# Editing a helical minibinder against a SPOR domain-containing protein

Our starting design is a 63-residue, three-helix minibinder that sits against a helix and the adjoining loop of its target, a SPOR domain-containing protein from Burkholderiales.

Target: MQAKPRAGDEPGAPAAAITASPPVAVAPPSSPAVDTKGDDRASYLLQAGAYRSSSDAEGMKAKLALIGFEARVLTAEVNGQTMYRVRVGPYAQLDTMNRARARLAENGIEASVVRQR

Starting design: MDEEDQYRLVRRLFREYGRDPEAFRRFREALLRAVEQLPPEQAALRRFVLRELELYDRARAAA

Co-folded model of the target and the binder:
Amino acid sequence: MQAKPRAGDEPGAPAAAITASPPVAVAPPSSPAVDTKGDDRASYLLQAGAYRSSSDAEGMKAKLALIGFEARVLTAEVNGQTMYRVRVGPYAQLDTMNRARARLAENGIEASVVRQR
Amino acid sequence: MDEEDQYRLVRRLFREYGRDPEAFRRFREALLRAVEQLPPEQAALRRFVLRELELYDRARAAA
Repeated sequence: MQAKPRAGDEPGAPAAAITASPPVAVAPPSSPAVDTKGDDRASYLLQAGAYRSSSDAEGMKAKLALIGFEARVLTAEVNGQTMYRVRVGPYAQLDTMNRARARLAENGIEASVVRQR
Repeated sequence: MDEEDQYRLVRRLFREYGRDPEAFRRFREALLRAVEQLPPEQAALRRFVLRELELYDRARAAA
């Protein structure tokens, strides 16, 4: 549901899954159903950028596809502003993630590591 | 390694962004800059992208 429904009518629904808790990434109420799916693999994401417009985020997504990376655009609010974050992954192994990050850097893309649990 | 994955991803994005000319304009600028930075070993991918851009531009002009 998160990145698949790119229909754009409801960008992840206002507060449906995320508004439950202000704590970030650590709070169990944020994604208890995902954790309870019994999928306890360590997953790493690389955030290639954060943009104030979806068009800019989609442009980075296109650039990533040219170098062989499928990216997702995620919407978030930061200080009252809507931000579009472009993330690549998931990667199950740290070594694979590090190689991808190095390849992104060779193409002028500085990506931040985001752990998905 | 799998060049077919790159071509498949590019085609998907052209289909997605081709529906909205404004989104396609920004996508096009980013895409062209990335294509210019491709190493010589990926000249086939570069030609493919440029051809897809020409086809989309011609289709929009004909519409």

Every structure and effect we discuss comes from computation, with no experiment behind it.

The binder's first helix makes most of the contacts. Gln6 hydrogen-bonds to the backbone of target Leu66, Leu9 lies across target Ala65, Gly68, Phe69 and Glu70, and Leu13 meets target Lys61 and Ala65. Arg12 and Glu16 form salt bridges with target Glu70 and Lys61 respectively, while Tyr17 rests against target Glu58. From the other two helices, Leu31, Val35 and Leu45 gather around target Leu66, and Ala34 touches target Lys63.

At each step we compare a variant with the baseline, meaning the best design so far.

## R26K

R26K is predicted to be harmless, with no gain either. Arg26, in the binder's second helix, has no lasting contact here, while lysine reaches target Ser55. The charge is preserved and the new touch seems to count for little, so the baseline stays.

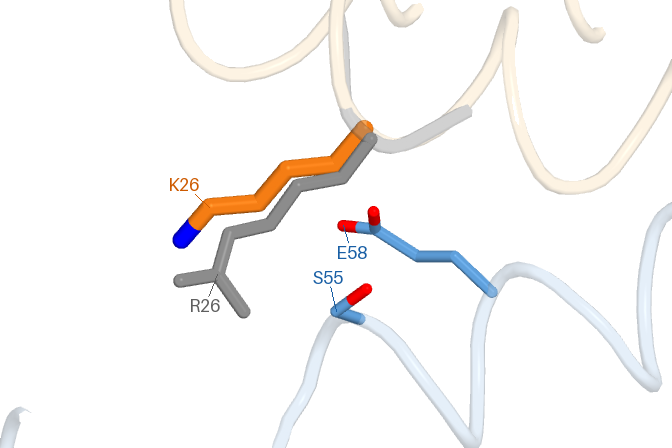
R26K near target Ser55 and Glu58, with the old side chain in gray, the new one in orange and target residues in blue. In every panel, a dashed line is a polar contact in that particular model; the text counts only contacts that most of the models share.

## L45I

L45I is expected neither to help nor to hurt. Leu45, in the third helix, sits against target Leu66, which isoleucine only grazes. Meanwhile binder Met1 picks up target Arg103. We keep leucine.

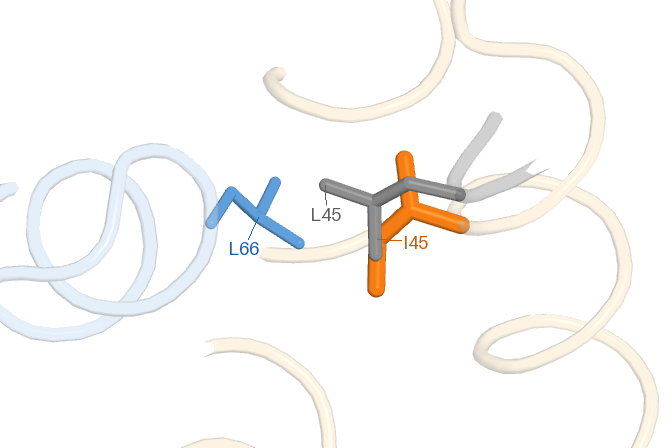
L45I beside target Leu66.

## F27M

F27M is predicted to boost binding. In the second helix, Phe27 brushes target Glu58 and Ala62, and methionine brushes only Glu58. Binder Leu31 also shifts its contact from target Leu66 to Ala62. A flexible chain in place of a rigid ring may let the helices settle together better. This becomes the baseline.

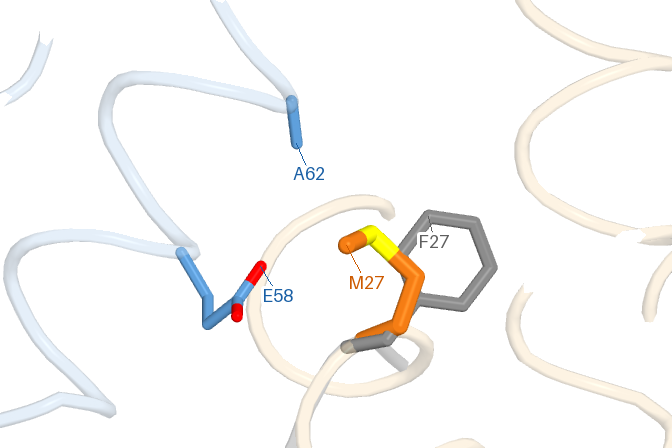
F27M with target Glu58 and Ala62.

## L38E

With L38E, the design is less likely to bind, by the model. Leu38, in the loop after the second helix, lies against target Leu66; with glutamate, the model cannot place the binder reliably. A charge beside that greasy side chain is probably costly, and we discard it.

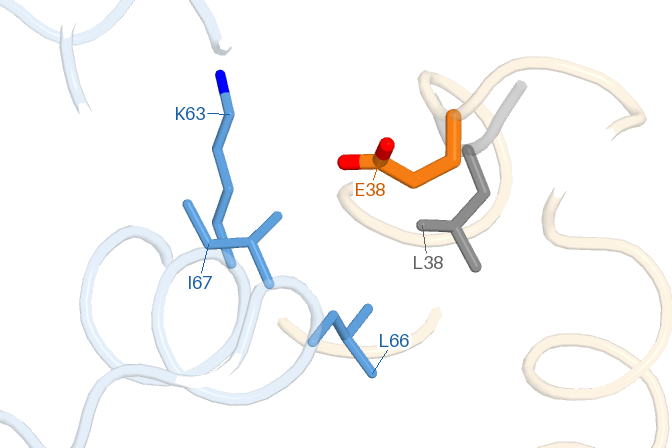
L38E with target Lys63, Leu66 and Ile67.

## D2S

D2S is predicted to leave binding unchanged. Neither aspartate nor serine holds a contact from this spot at the binder's N-terminus, so the baseline stands.

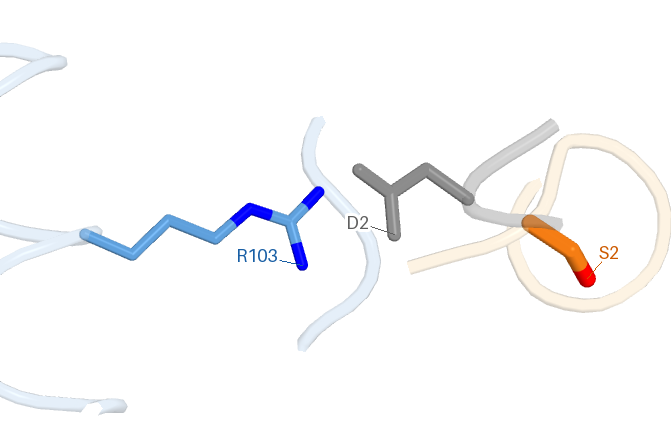
D2S with target Arg103.

## L38N

L38N is expected to hurt. Replacing the leucine that meets target Leu66 again leaves the binder's placement uncertain. Asparagine is neutral, so charge alone cannot explain both losses at this position; more likely, both polar residues remove a useful hydrophobic contact. Leucine stays.

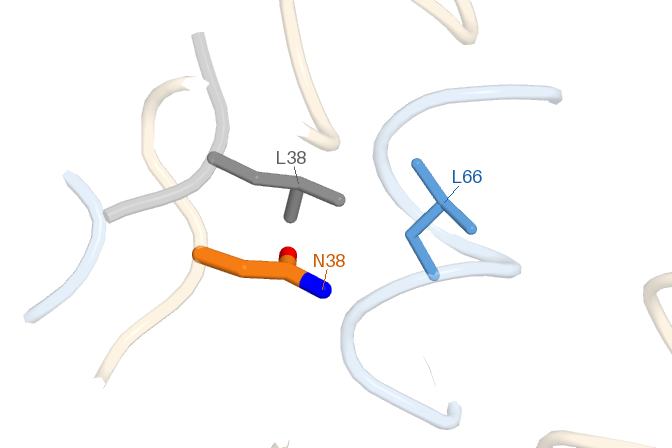
L38N beside target Leu66.

## R12K+L31M+V49I

R12K+L31M+V49I is predicted to diminish binding. In the baseline, binder Arg12 pairs with target Glu70, Leu31 sits on target Ala62, and Val49, in the third helix, grazes target Leu66. Each edit preserves charge or hydrophobicity, yet no dependable arrangement emerges. Shape may matter too, though we cannot single out one edit. We drop all three.

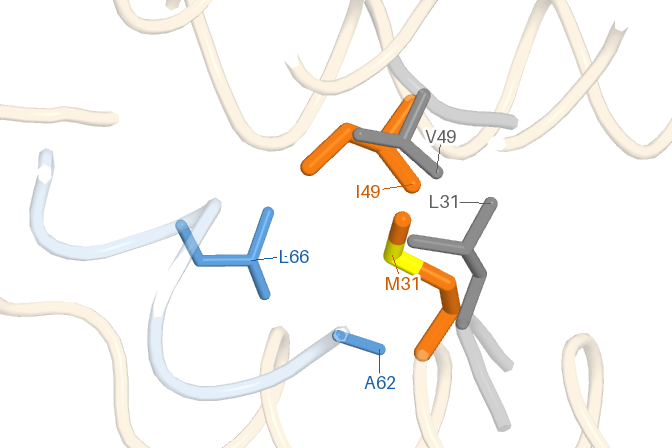
L31M and V49I with target Ala62 and Leu66.

## Q6I+M27Y+A34I

Q6I+M27Y+A34I is predicted to be very harmful. Isoleucine cannot make the hydrogen bond from binder Gln6 to the backbone of target Leu66. Tyrosine restores a ring near target Glu58, and Ala34 grows where it already meets target Lys63 and Leu66. Crowding is plausible, but the complex is too uncertain to confirm it. The baseline holds.

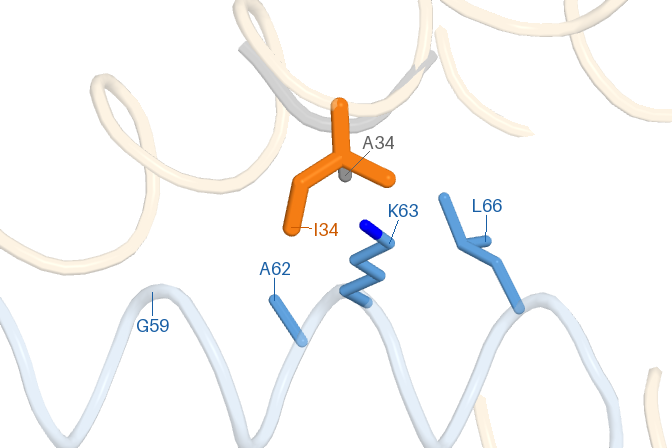
A34I with target Gly59, Ala62, Lys63 and Leu66.

## Q6A+E16N+Y17T

We expect Q6A+E16N+Y17T to hurt considerably. These edits shorten three side chains on the first helix: Gln6 at target Leu66 and Ile67, Glu16 with its salt bridge to target Lys61, and Tyr17 at target Glu58. The model finds no convincing fit, perhaps because so much support goes at once. None is kept.

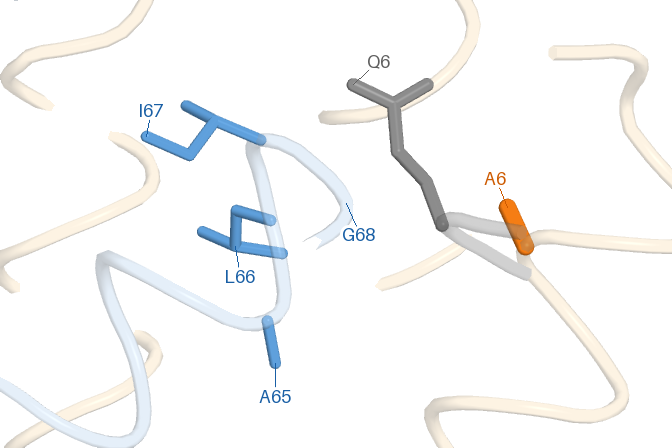
Q6A with target Ala65, Leu66, Ile67 and Gly68.

## Q6K+V35A

Q6K+V35A makes the design more likely to bind, by the model. Binder Lys6 gives up glutamine's backbone hydrogen bond but still lies against target Leu66 and Ile67, so that bond appears dispensable. Lysine's long hydrocarbon stem may suit these neighbors, and its charge may suit the negative, C-terminal end of the target helix. Binder Ala35, like valine, only skims target Leu66. Either edit could supply the gain, and both go forward.

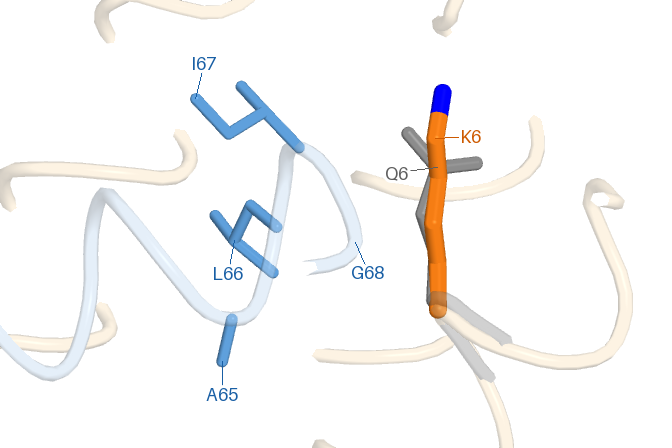
Q6K with target Ala65, Leu66, Ile67 and Gly68.

## R26N+M27Y+L31V

R26N+M27Y+L31V is predicted to diminish binding sharply. In this baseline, binder Arg26 forms a salt bridge with target Glu58, Met27 rests on that same glutamate, and Leu31 meets target Ala62. The edits remove a charge, add a ring and shorten a hydrophobic chain, leaving no trustworthy placement. Tyr27 now features in two large losses, though never alone. We keep the baseline.

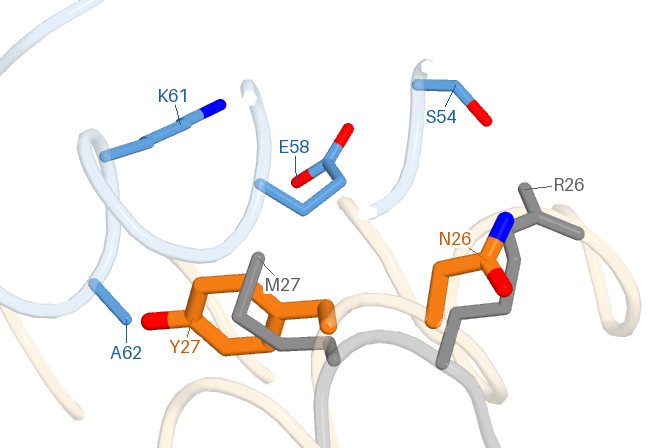
R26N and M27Y with target Ser54, Glu58, Lys61 and Ala62.

## F14L

F14L is predicted to be helpful. Neither side chain at this first-helix position stays in touch with the target, so contacts do not explain the gain. Leucine might improve the binder's own packing. It joins the baseline.

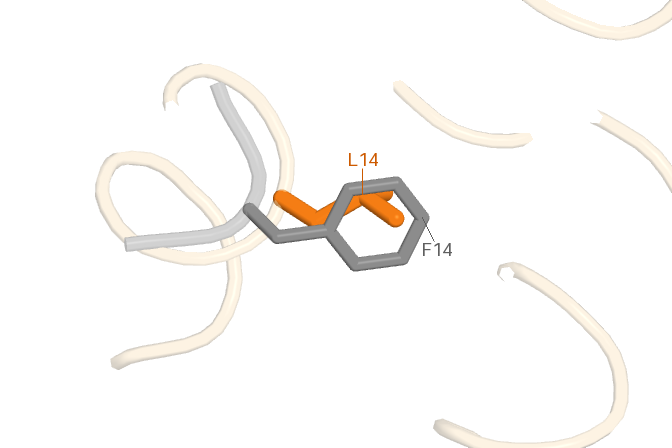
F14L, with no target residue close enough to show.

## K6Q+L9F+L55R

For K6Q+L9F+L55R, the model predicts no real change in binding. Binder Gln6 regains its hydrogen bond to target Leu66 but loses lysine's contact with target Ile67. Phe9 covers the same patch as leucine, target Ala65 and Gly68 through Glu70, so a ring seems to fit. Position 55, in the third helix, stays clear of the target. We carry none forward.

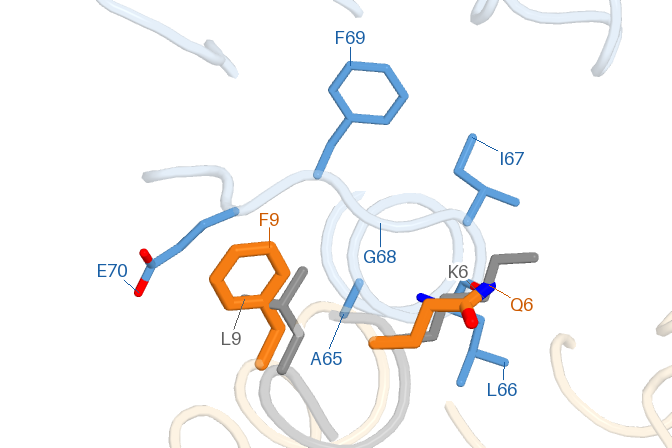
L9F and K6Q with target Ala65 through Glu70.

## D2M+E3L+L9I

D2M+E3L+L9I is expected to help. Binder Ile9 keeps leucine's contacts with target Ala65, Gly68, Phe69 and Glu70, while positions 2 and 3 make no steady contact before or after. Isoleucine's branching might fit more snugly, or losing two negative charges might matter; the contacts cannot tell us. All three enter the baseline.

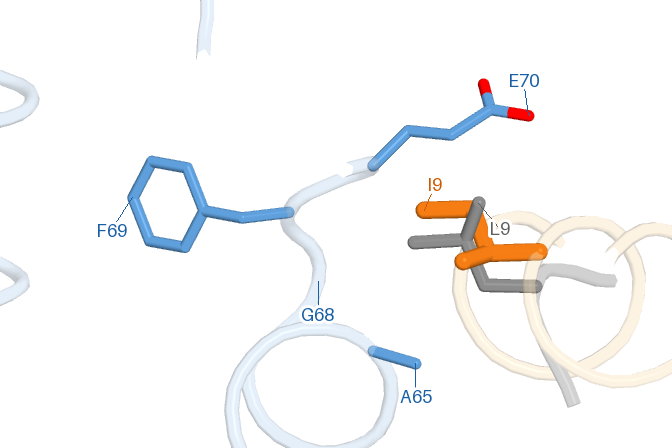
L9I against target Ala65, Gly68, Phe69 and Glu70.

## I9V+Y17F

With I9V+Y17F, the design is much less likely to bind, by the model. Binder Val9, a carbon shorter, no longer reaches target Phe69. Phe17, lacking the hydroxyl, keeps target Lys61 but loses Glu58, and binder Met1 loses target Gly68. Reach seems important, though we cannot divide the blame. Ile9 and Tyr17 remain.

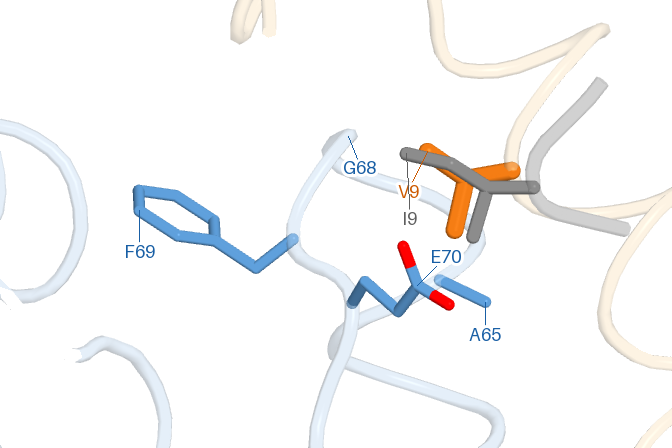
I9V against target Ala65, Gly68, Phe69 and Glu70.

## R12H+M27K+A30M

R12H+M27K+A30M is expected to hurt badly. Binder His12 offers target Glu70 a hydrogen bond in place of the salt bridge. Lys27 keeps target Glu58 but loses Ala62. Met30 presses on target Gly59, where alanine lightly touched Glu58, Gly59 and Ala62. Binder Tyr17 also loses target Glu58 and Lys61, and Met1 loses target Gly68. Added bulk may be levering the helices apart, although no edit is isolated. The baseline is unchanged.

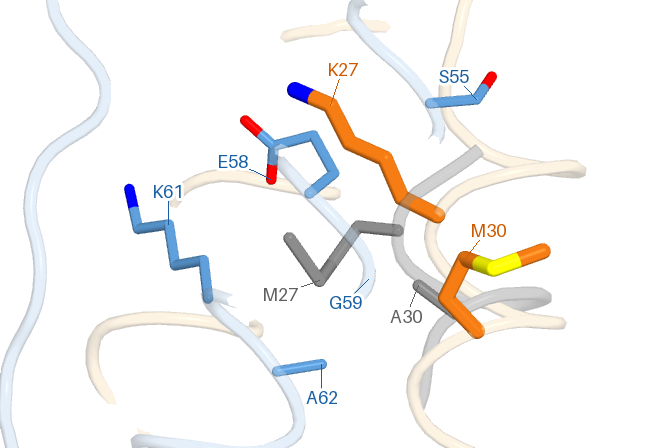
A30M and M27K with target Ser55, Glu58, Gly59, Lys61 and Ala62.

## L55R

On its own, L55R is predicted to be neutral. Both leucine and arginine sit away from the target on the third helix, and we stay with the baseline.

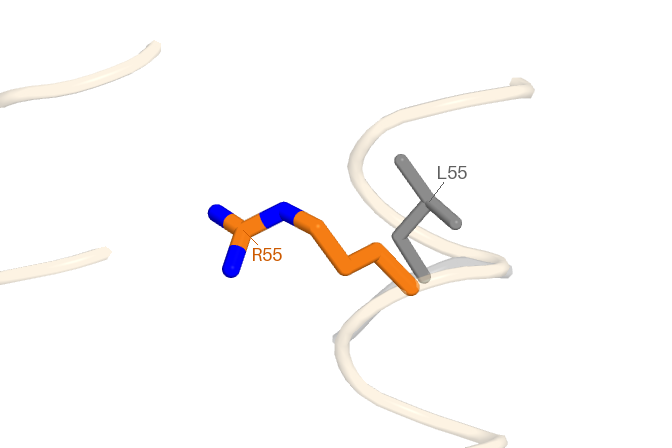
L55R, with no target residue within range.

## D5T+E41S+L55R

The model expects D5T+E41S+L55R to boost binding. None of these positions holds a target contact, including 5 in the first helix and 41 in the loop before the third. Since L55R alone makes no difference, the gain presumably involves the other edits or the combination. The binder becomes less negative, but the contacts offer no explanation. We adopt all three.

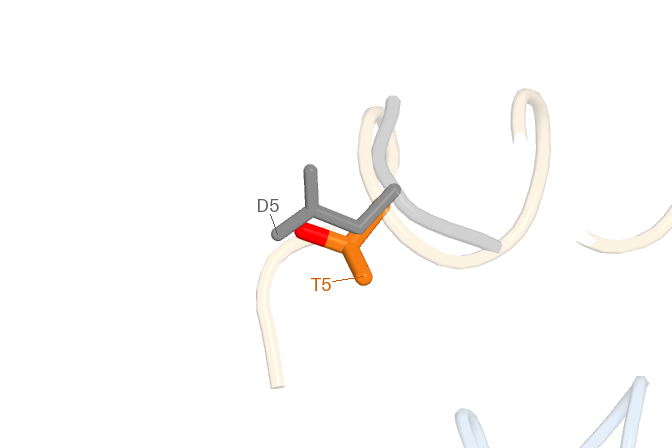
D5T, with no target residue near enough to draw.

## G18S+A23S+A44E

G18S+A23S+A44E is predicted to be harmless but no improvement. The edits add polar groups, one to each binder helix, at positions that do not engage the target either way. The baseline stands.

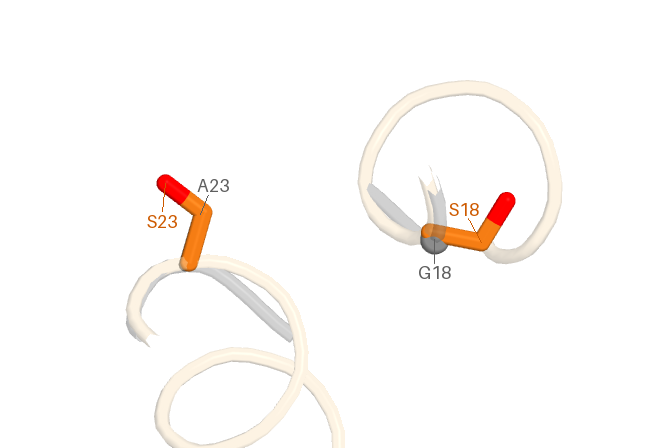
G18S and A23S, with no target residue in the vicinity.

## The resulting design

The best design overall carries D2M+E3L+D5T+Q6K+L9I+F14L+F27M+V35A+E41S+L55R. It is predicted to be far more likely to bind than the starting design, and the model is confident of its interface.

Final design: MMLETKYRIVRRLLREYGRDPEAFRRMREALLRAAEQLPPSQAALRRFVLRELERYDRARAAA

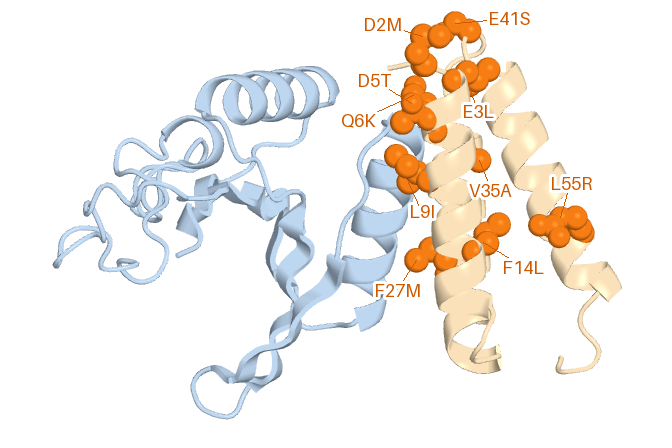
The final complex, with the target in pale blue, the binder in pale orange and side chains that differ from the start as orange spheres.

## What this target wants

The predictions favor a hydrophobic cradle for target Leu66, formed by binder Leu31, Ala34, Leu38 and Leu45, with the stem of Lys6 alongside. The clearest evidence is at position 38, where both polar replacements are predicted to hurt. At binder position 9, they favor a hydrophobic side chain long enough to reach target Phe69: isoleucine, leucine and phenylalanine all do, while valine falls short.

Around this center, the favored design has complementary charges, pairing binder Arg12 with target Glu70, binder Glu16 with target Lys61, and binder Arg26 with target Glu58. Binder Tyr17 spans target Glu58 and Lys61, and methionine is preferred to phenylalanine at binder position 27. Away from the interface, Leu14 and sets of edits that remove acidic residues are also favored, for reasons the contacts leave open.

The predictions argue against polar residues at binder position 38 and, more tentatively because those edits come in groups, against extra bulk at 30 and 34, tyrosine or lysine at 27, and shortening the side chains that reach the target from the first helix.